A binder to this site on the HTH La-type RNA-binding domain of the Drosophila melanogaster La protein homolog had to cover aromatic and aliphatic side chains while accommodating the charges among them. On this largely helical surface, an aspartate sat directly between an arginine and a lysine.

Target sequence: AGGFTKQERAIIRQVEYYFGDANLNRDKFLREQIGKNEDGWVPLSVLVTFKRLASLSTDLSEIVAALNKSEEGLVEISEDKLSLRRHPERPIPE

Starting antibody Fv: VH: QVQLVQSGAEVKKPGASVKVSCKAFGYTFTDYDIHWVRQAPGQGLEWVGWIDPGSGETNYAQKFQGRVTMTRDTSISTAYMELSRLRSDDTAVYYCARGTMNAYYLAIWGQGTMVTVSS VL: DIQMTQSPSSVSASVGDRVTIACRASESISFNFNWYQQRPGKAPQLLIYAGSVLHSGVPSRFSGSGSGTDFTLTINSLQPEDFATYYCQQTYKLPLTFGGGTKLEIK

Folding the sequences together gives this model.
């Protein structure tokens, strides 16, 4: 848990915001991306175009490395490390 | 049906101001940014700025700082762009376009408003 | 500001042809890149976002590729309705900027 940089904490917070209940209730584009892809996977190449995340990092390796340090369990990283999803055990509201 | 409907064409003298409206239909107006993009006759597209209708926060291209003001009226789901101290090279079609909550994808565009500045 | 350079500025082609349009960013912009189509007298329409993802309703003959600085739009089996001007756009930094456009004329 120790050893987060400020950059890593910001990345984690931002990605977890996108997949959080409040944002998913209102972000129709992201909900469409989730529903469009098999098993809810959203490509990181799409997520890095989100303006707040883009301002922090567009380096997929950096984002994955930061997310691997999160203990929240909200966001899952795909095996090929190119997609993210809200963890299936944490269902999307409604 | 989601759409953006803009006010009609304007003819202005140099030095005047113009205010173009953009009324949103078919979605929650405050959930999406409104962008303004202009196109001079026979020319390409130029981004002017955006407004977050929920907060009223704006961002303008540096070229328009001091001359453009973007506002909205959430009670009638309408965004506005006002451009002051007009000059002949401001002659263009002005479009409003809807972004997304978190990204800059301009998927929905108004029909455009021609603003002509001539002496 | 990030400059977007499109080439060619115009192209003339026949129905059924494959056409490729290029766009280069003045700095790396990751996947923060869109393509738009503008038919004469109409507003632009989003074709492709995030470099390669087709917008809803866009025919599969359109494809996009690239990341970083070099991007391409390909139209396979050109149709009469595809004559239009095509614009690339970066979404990496404000101000958002567009390429100068590529006018596609169909014989």
């Amino acid at each position: 848990a120790g050893g987060f940089t400020k950059q890593e904490r910001a990345i984690i917070r931002q990605v977890e915001y996108y997949f959080g209940d409040a944002n998913l209730n209102r972000d129709k584009f992201l909900r469409e991306q989730i529903g469009k892809n098999e098993d809810g996977w959203v490509p990181l190449s799409v997520l890095v175009t989100f303006k707040r995340l883009a301002s922090l990092s567009t380096d997929l390796s950096e984002i994955v490395a930061a997310l691997n340090k999160s203990e929240e369990g909200l966001v899952e990283i795909s095996e090929d490390k190119l997609s993210l999803r809200r963890h299936p055990e944490r269902p999307i509201p409604e | 049906q989601v759409q953006l409907v803009q006010s009609g064409a304007e003819v202005k003298k140099p030095g005047a101001s113009v205010k173009v409206s953009c009324k949103a239909f078919g979605y929650t107006f405050t959930d999406y940014d409104i962008h303004w993009v202009r196109q001079a006759p026979g020319q390409g597209l130029e981004w002017v700025g955006w407004i977050d209708p929920g907060s009223g926060e704006t961002n303008y291209a540096q070229k328009f700082q001091g001359r453009v003001t973007m506002t909205r009226d959430t009670s009638i789901s309408t965004a506005y762009m006002e451009l002051s101290r007009l000059r002949s090279d401001d002659t263009a079609v002005y479009y409003c376009a809807r972004g997304t909550m978190n990204a800059y994808y301009l998927a929905i565009w108004g029909q455009g408003t021609m603003v002509t500045v001539s002496s | 500001d990030i400059q977007m350079t499109q080439s060619p500025s115009s192209v003339s082609a026949s129905v059924g042809d494959r056409v490729t349009i290029a766009c280069r960013a003045s700095e790396s912009i990751s996947f923060n890149f869109n393509w738009y189509q503008q038919r004469p007298g109409k507003a632009p329409q989003l074709l492709i976002y995030a470099g390669s993802v087709l917008h809803s309703g866009v025919p599969s003959r359109f494809s996009g590729s690239g990341s970083g600085t070099d991007f391409t739009l390909t139209i396979n089996s050109l149709q009469p309705e595809d004559f239009a001007t095509y614009y690339c756009q970066q979404t990496y930094k404000l101000p958002l900027t567009f390429g100068g456009g590529t006018k596609l004329e169909i014989k």

All structures and outcomes were computed rather than measured, with each shift in binding reflecting how a predicted interface was rated. Numbering is sequential along each chain. Binder residues are marked VH or VL, and unmarked residues belong to the target. The starting Fv was the first lead, and each variant was built on the current lead.

## Variant 1

The VH p.Met101Glu/VL p.Asn32His variant was predicted to bind far worse than the starting Fv. In CDR-H3, VH Met101 had rested against Arg26 and Asp27. Glutamate hydrogen-bonded to the Lys28 backbone but brought a negative charge close to Asp27, while neighbouring VH Asn102 lost Tyr18 and Asn23. In CDR-L1, VL His32 kept asparagine's contacts with Val48 and Thr49. Repulsion was a plausible cause, though neither change was tested alone.

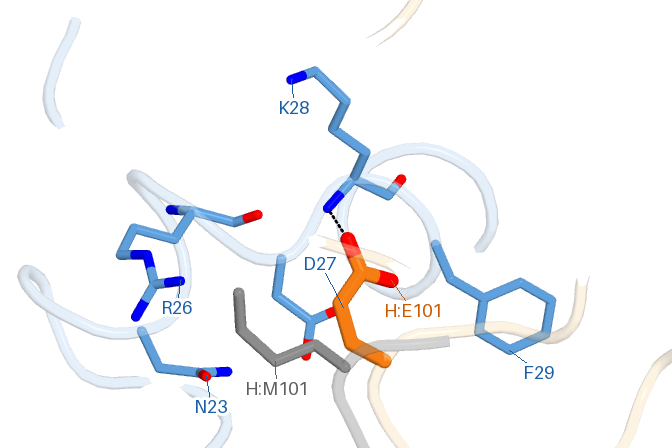
VH p.Met101Glu near Arg26, Asp27 and Lys28, with the old side chain gray, the new one orange and target residues blue. In every panel, a dashed line is a polar contact in that particular model; the discussion ignores those that don't recur across predictions.

## Variant 2

Once VH p.Asn102Glu/VH p.Tyr105Ile was made in CDR-H3, the modelled interaction was undermined. VH Glu102 traded hydrogen bonds with Asn23 and Asp27 for bonds to Tyr18 and the Arg52 backbone, plus a salt bridge to Arg52. VH Ile105 still touched Phe29 but gave up Thr49, and the salt bridge from VH Asp31 to Arg26 disappeared. The new contacts apparently did not repay the losses.

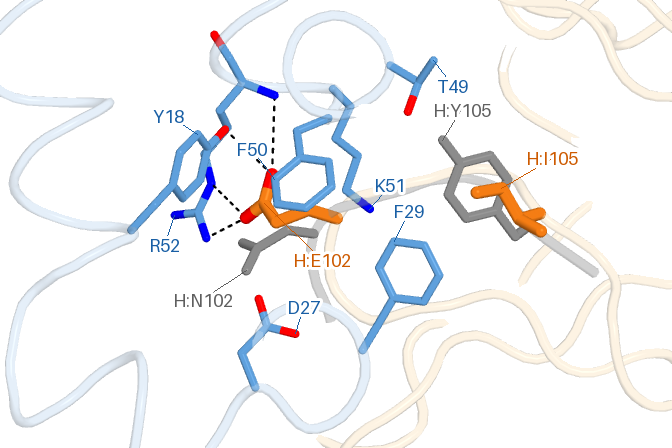
VH p.Asn102Glu/VH p.Tyr105Ile with Tyr18, Asp27, Phe29, Thr49 and Arg52.

## Variant 3

The VH p.Met101Gly change spared predicted affinity. Removing the side chain ended its packing against Arg26 and Asp27, but new backbone hydrogen bonds, from VH Gly101 to Lys51 and from VL Leu54 to Lys36, may have compensated. The starting Fv remained the lead.

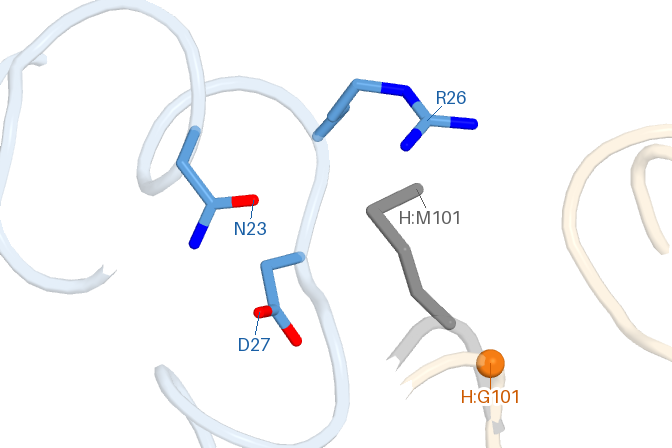
VH p.Met101Gly beside Asn23, Arg26 and Asp27.

## Variant 4

VL p.Phe31Tyr/VL p.Val53His was a gain for predicted binding and became the current lead. In CDR-L1, VL Tyr31 lay against Ser45 and Val48 as phenylalanine had. In CDR-L2, VL Val53 had only grazed Lys36 and Val46, whereas the larger, polar histidine met Pro43 and Val46 and hydrogen-bonded to Ser45. Framework residue VL Tyr49 also reached Val46. Fuller coverage of this patch may have helped, but the credit belonged to the pair.

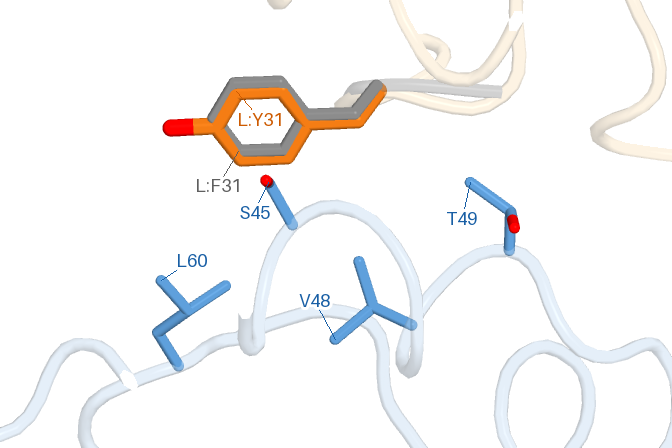
VL p.Phe31Tyr with Ser45, Val48, Thr49 and Leu60.

## Variant 5

The VH p.Asn102Met variant was expected to bind about as well as the current lead and was not kept. Methionine retained the packing with Tyr18 and Phe50 and the main-chain bond to Lys51. It lost the hydrogen bonds to Asn23 and Asp27, which suggested that these were dispensable.

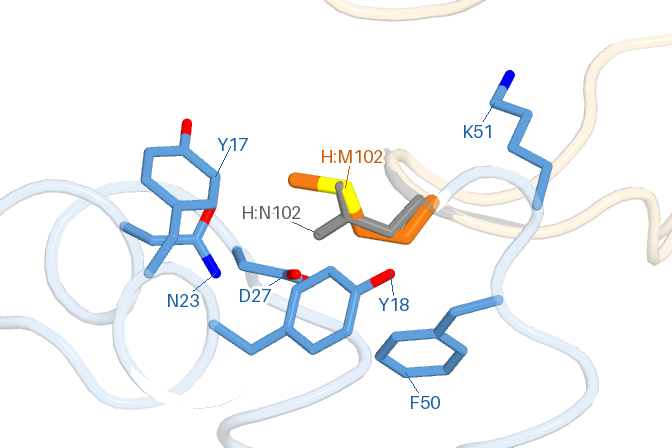
VH p.Asn102Met among Tyr18, Asn23, Asp27, Phe50 and Lys51.

## Variant 6

With VH p.Thr100Ile/VL p.Ser30Leu, the computed interaction was preserved, and the lead stood. Isoleucine took over threonine's CDR-H3 contact with Phe29. In CDR-L1, VL Leu30 kept Thr58 and added Val48, but VL Tyr31 let go of Val48, so the nonpolar contact seemed merely to change hands.

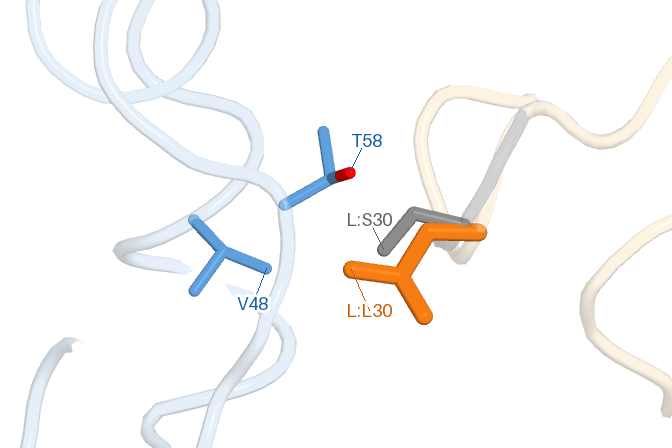
VL p.Ser30Leu beside Val48 and Thr58.

## Variant 7

The VH p.Thr100Val change slightly boosted predicted affinity and was carried forward. Both residues leaned on Phe29, so the contacts did not explain the difference. Valine has a methyl where threonine has a hydroxyl, which may have suited the aromatic ring a little better.

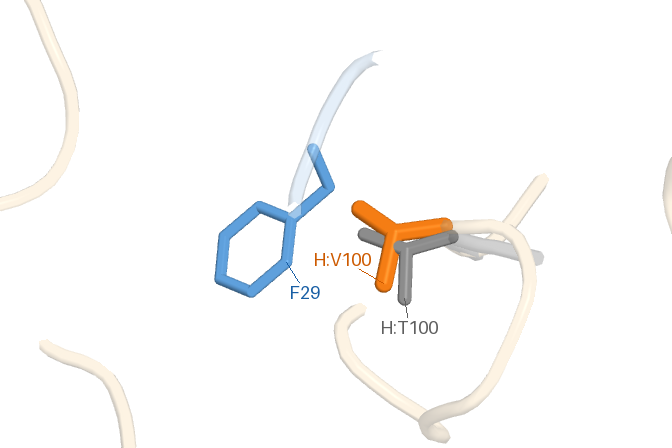
VH p.Thr100Val against Phe29.

## Variant 8

VH p.Met101Gly/VL p.Leu94Met was a loss for predicted binding. Glycine gave up the packing on Arg26 and Asp27, only brushed Asp27 and Phe29, and this time formed no bond to Lys51. VL residue 94, in CDR-L3, had no lasting target contact before or after. Since glycine alone had been tolerated in the starting Fv, the loss could not be assigned to it with confidence.

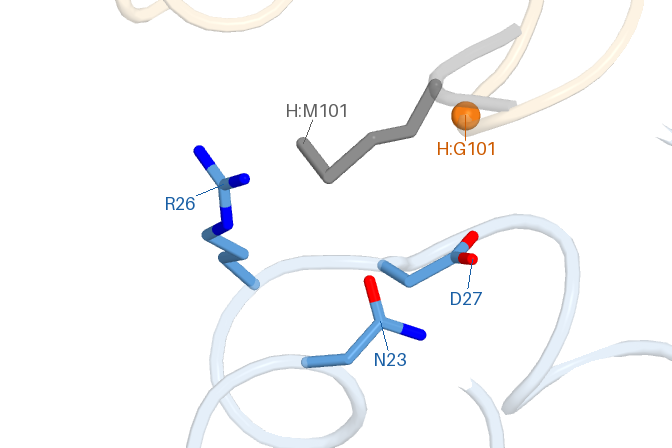
VH p.Met101Gly near Asn23, Arg26 and Asp27.

## Variant 9

The VH p.Tyr104Glu/VL p.Tyr49Phe variant was predicted to bind worse. In CDR-H3, glutamate lay against Lys51 as tyrosine had, without forming a salt bridge. VL Phe49 kept the ring contacts with Phe29, Gln33 and Val46 but lacked the hydroxyl that had bonded to Gln33 and Lys36. Either tyrosine could have mattered, and new bonds from VL Leu54 to Lys36 and VL Ser56 to Glu32 did not rescue the pair.

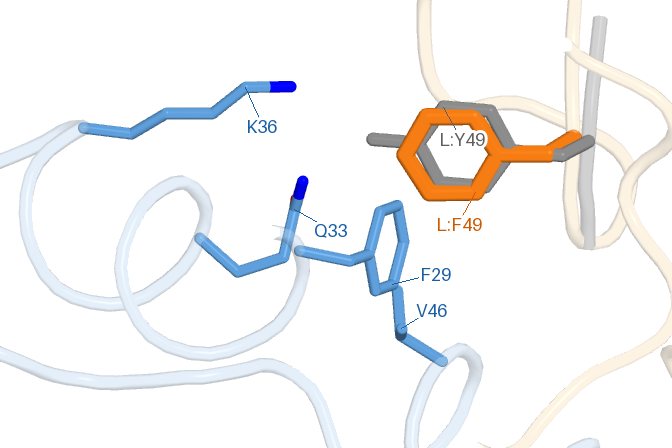
VL p.Tyr49Phe with Phe29, Gln33, Lys36 and Val46.

## Variant 10

After VH p.Asp33Lys/VH p.Val100Thr, the modelled interaction stayed level with the current lead, which was retained. In CDR-H1, lysine replaced a salt bridge to Lys51 with a nearby like charge, while VH Thr100 kept Phe29. Rearrangement may have absorbed the cost: VH Asp31 switched from Arg26 to Lys28, VH Tyr32 met Lys28, and the VH Met101 backbone bonded to Lys51.

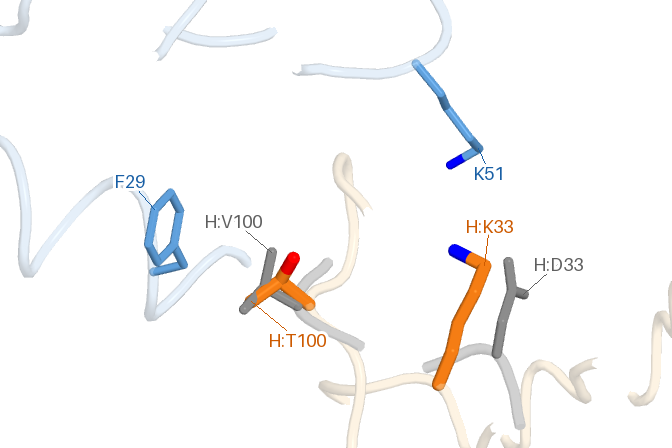
VH p.Asp33Lys/VH p.Val100Thr with Phe29 and Lys51.

## Variant 11

The VH p.Tyr105Ile change boosted computed affinity and joined the lead. Isoleucine stayed on Phe29 but lost tyrosine's packing and hydrogen bond with Thr49, while VL Asn32 regained a bond to the Val48 backbone. A smaller nonpolar side chain may have let the surfaces settle together. This pointed to VH Glu102 as the likelier liability in variant 2, although the background differed.

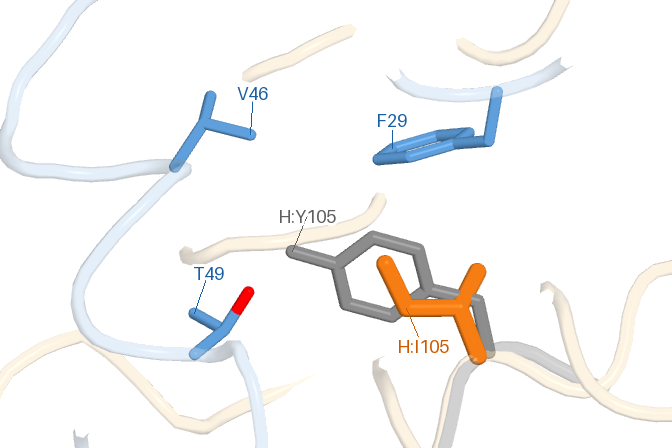
VH p.Tyr105Ile near Phe29, Val46 and Thr49.

## Variant 12

VH p.Tyr32His/VH p.Asn102Asp was a loss for modelled binding. In CDR-H1, VH Tyr32 had only skimmed Arg26 and Lys28, and histidine made no stable contact. VH Asp102 left Asn23 and Asp27 for a hydrogen bond to Tyr18 and a salt bridge to Arg52, much as glutamate had. An acid here may be costly to bury near Asp27, but neither acid was tried alone.

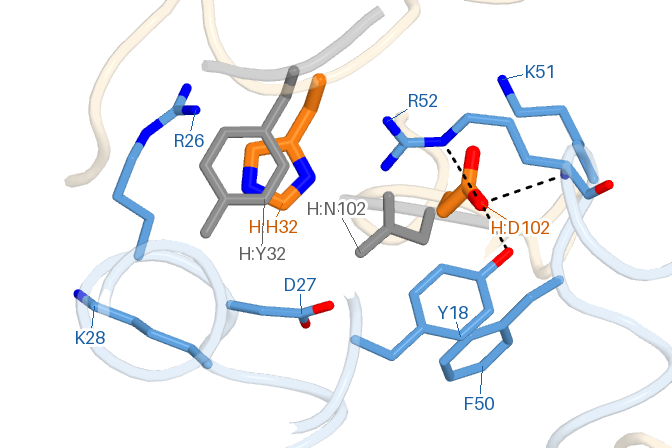
VH p.Tyr32His/VH p.Asn102Asp with Tyr18, Arg26, Asp27, Lys28 and Arg52.

## Variant 13

The VL p.Tyr31Leu variant was predicted to bind about as well and was set aside. Leucine kept Ser45 but not Val48. VL Asn32 also lost its bond to Val48, and VL Ala50 its contact with Val46. The position did not appear to need an aromatic ring.

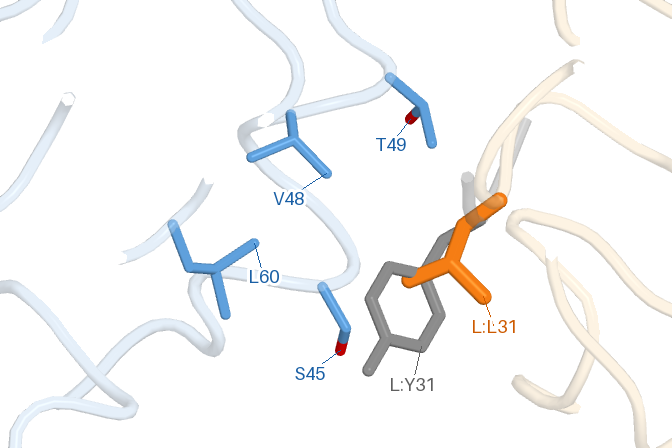
VL p.Tyr31Leu near Ser45, Val48, Thr49 and Leu60.

## Variant 14

Once VL p.His53Ile was made, the computed interaction was preserved, leaving the lead unchanged. Isoleucine lost the Ser45 hydrogen bond and the packing with Pro43 and Val46, making only glancing contact with Lys36 and Val46. The contacts did not explain this tolerance, which cautioned against crediting histidine alone for variant 4.

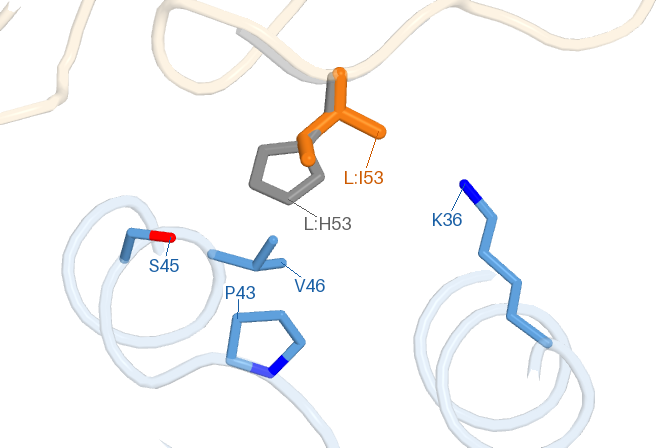
VL p.His53Ile with Lys36, Pro43, Ser45 and Val46.

## Variant 15

The VH p.Met101Leu change left expected affinity much as it was and was not adopted. Leucine lay against Arg26 and Asp27 like methionine, consistent with either uncharged side chain being able to cover this oppositely charged pair.

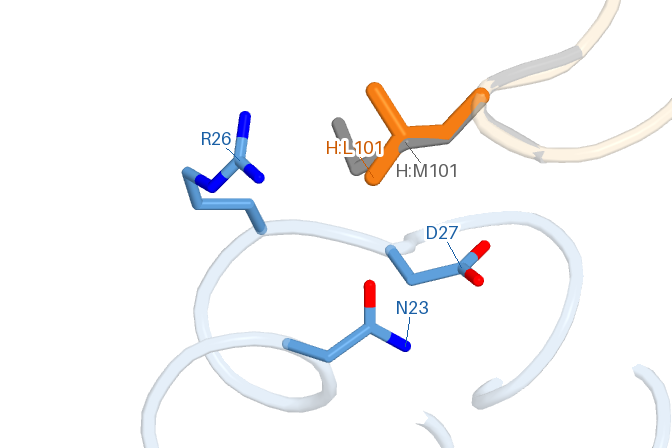
VH p.Met101Leu beside Asn23, Arg26 and Asp27.

## Variant 16

VH p.Ala107Pro/VL p.His53Phe was binding-neutral in the prediction, and the lead stood. VH residue 107, in CDR-H3, made no persistent target contact in either form. VL Phe53 covered Pro43 and Val46 without bonding to Ser45, again suggesting that this bond was optional.

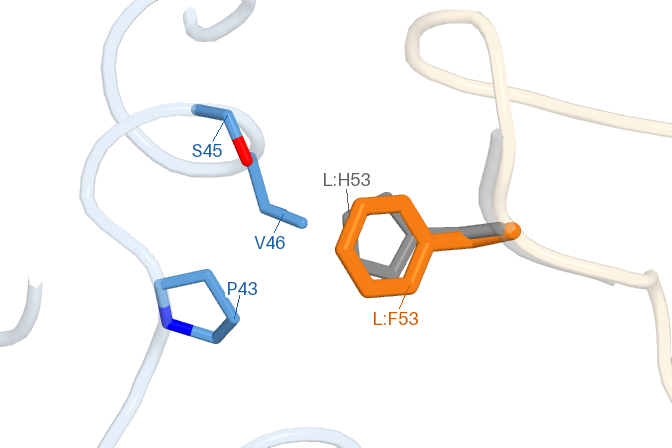
VL p.His53Phe with Pro43, Ser45 and Val46.

## Variant 17

The VH p.Met101Gly/VL p.His53Phe variant was predicted to bind worse. Glycine exchanged packing on Arg26 and Asp27 for a backbone bond to Lys51, and VH Asp31 lost its salt bridge to Arg26. VL Phe53 again kept Pro43 and Val46 but not Ser45. Each change had been tolerated in another setting, so small costs may have added up, or this lead may have relied more on VH Met101.

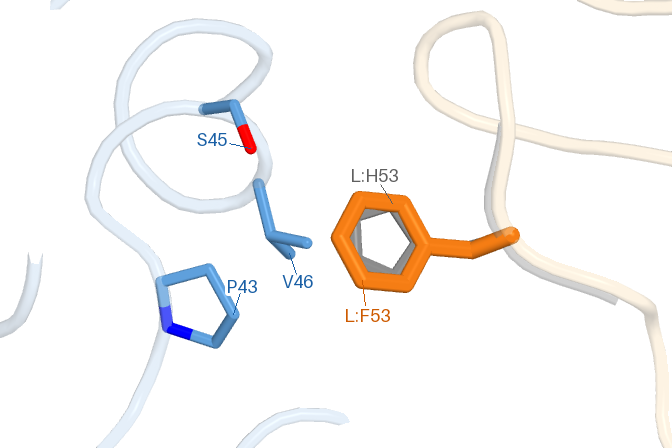
VL p.His53Phe beside Pro43, Ser45 and Val46.

## Variant 18

With VH p.Asn102His/VL p.Tyr92Arg, the modelled interaction held at about the level of the current lead, which stayed. Histidine, which can both donate and accept hydrogen bonds, reproduced asparagine's bonds to Asn23 and Asp27 and kept Tyr18, Phe50 and Lys51. In CDR-L3, arginine rested on Thr58 as tyrosine had.

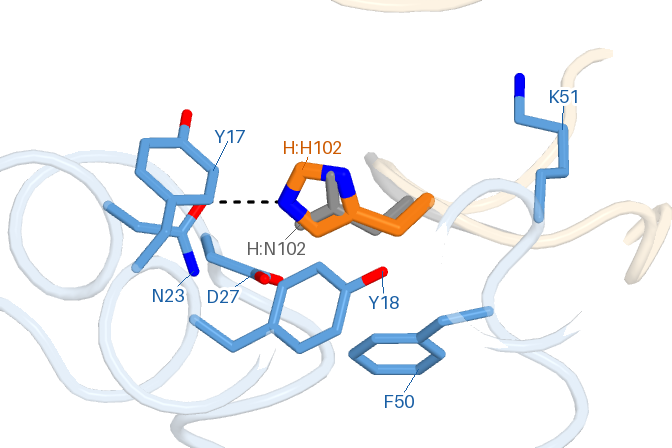
VH p.Asn102His among Tyr18, Asn23, Asp27, Phe50 and Lys51.

## Variant 19

The VH p.Val100Thr/VL p.Tyr31Phe changes spared predicted affinity and were not carried forward. Both restored starting residues, with VH Thr100 still on Phe29 and VL Phe31 still on Ser45 and Val48. Any advantage of valine or tyrosine therefore seemed small in this background.

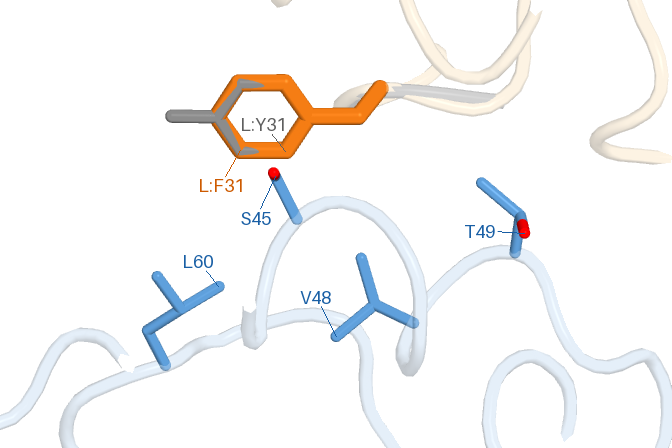
VL p.Tyr31Phe with Ser45, Val48, Thr49 and Leu60.

## The resulting design

The best design was variant 11, carrying VH p.Thr100Val/VH p.Tyr105Ile/VL p.Phe31Tyr/VL p.Val53His. It was predicted to bind far better than the starting Fv, and its interface was modelled with confidence.

Final sequence: VH: QVQLVQSGAEVKKPGASVKVSCKAFGYTFTDYDIHWVRQAPGQGLEWVGWIDPGSGETNYAQKFQGRVTMTRDTSISTAYMELSRLRSDDTAVYYCARGVMNAYILAIWGQGTMVTVSS VL: DIQMTQSPSSVSASVGDRVTIACRASESISYNFNWYQQRPGKAPQLLIYAGSHLHSGVPSRFSGSGSGTDFTLTINSLQPEDFATYYCQQTYKLPLTFGGGTKLEIK

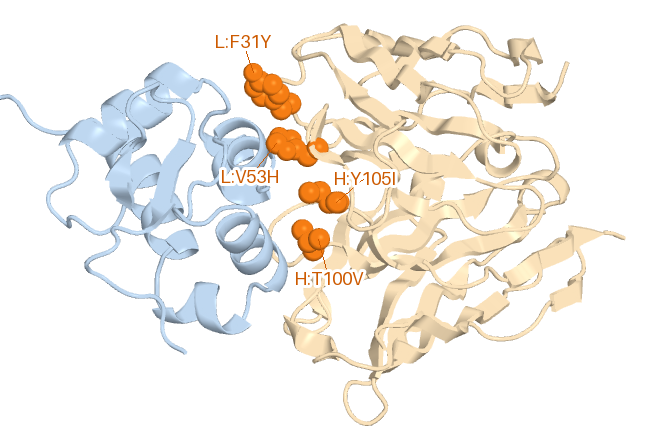
The final complex, with the target pale blue, the binder pale orange and side chains that differ from the start as orange spheres.

## What the predictions favored

CDR-H3 carried much of the interface. Against Phe29, the predictions favored compact nonpolar side chains: VH Ile105 and, slightly, VH Val100. At VH position 101, methionine or leucine covered Arg26 and Asp27. VH position 102 accepted asparagine, methionine or histidine, each lying against Tyr18 and Phe50 with a main-chain bond to Lys51.

In VL, the favored design paired Tyr31 with His53 over the stretch from Pro43 to Val48, though each position tolerated aliphatic or aromatic replacements. It also kept VL Tyr49, bonded to Gln33 and Lys36, and VH Tyr104 against Lys51.

The predictions argued against acids at VH positions 101 and 102, against replacing VH Tyr104 and VL Tyr49 together, and, in the later leads, against glycine at VH position 101. All of these warnings came from paired changes. Salt bridges were a poor guide, since variants that gained one to Arg52 fared worse and the variant that lost one to Lys51 held level. Overall, the predictions favored close-fitting, uncharged side chains over added charge.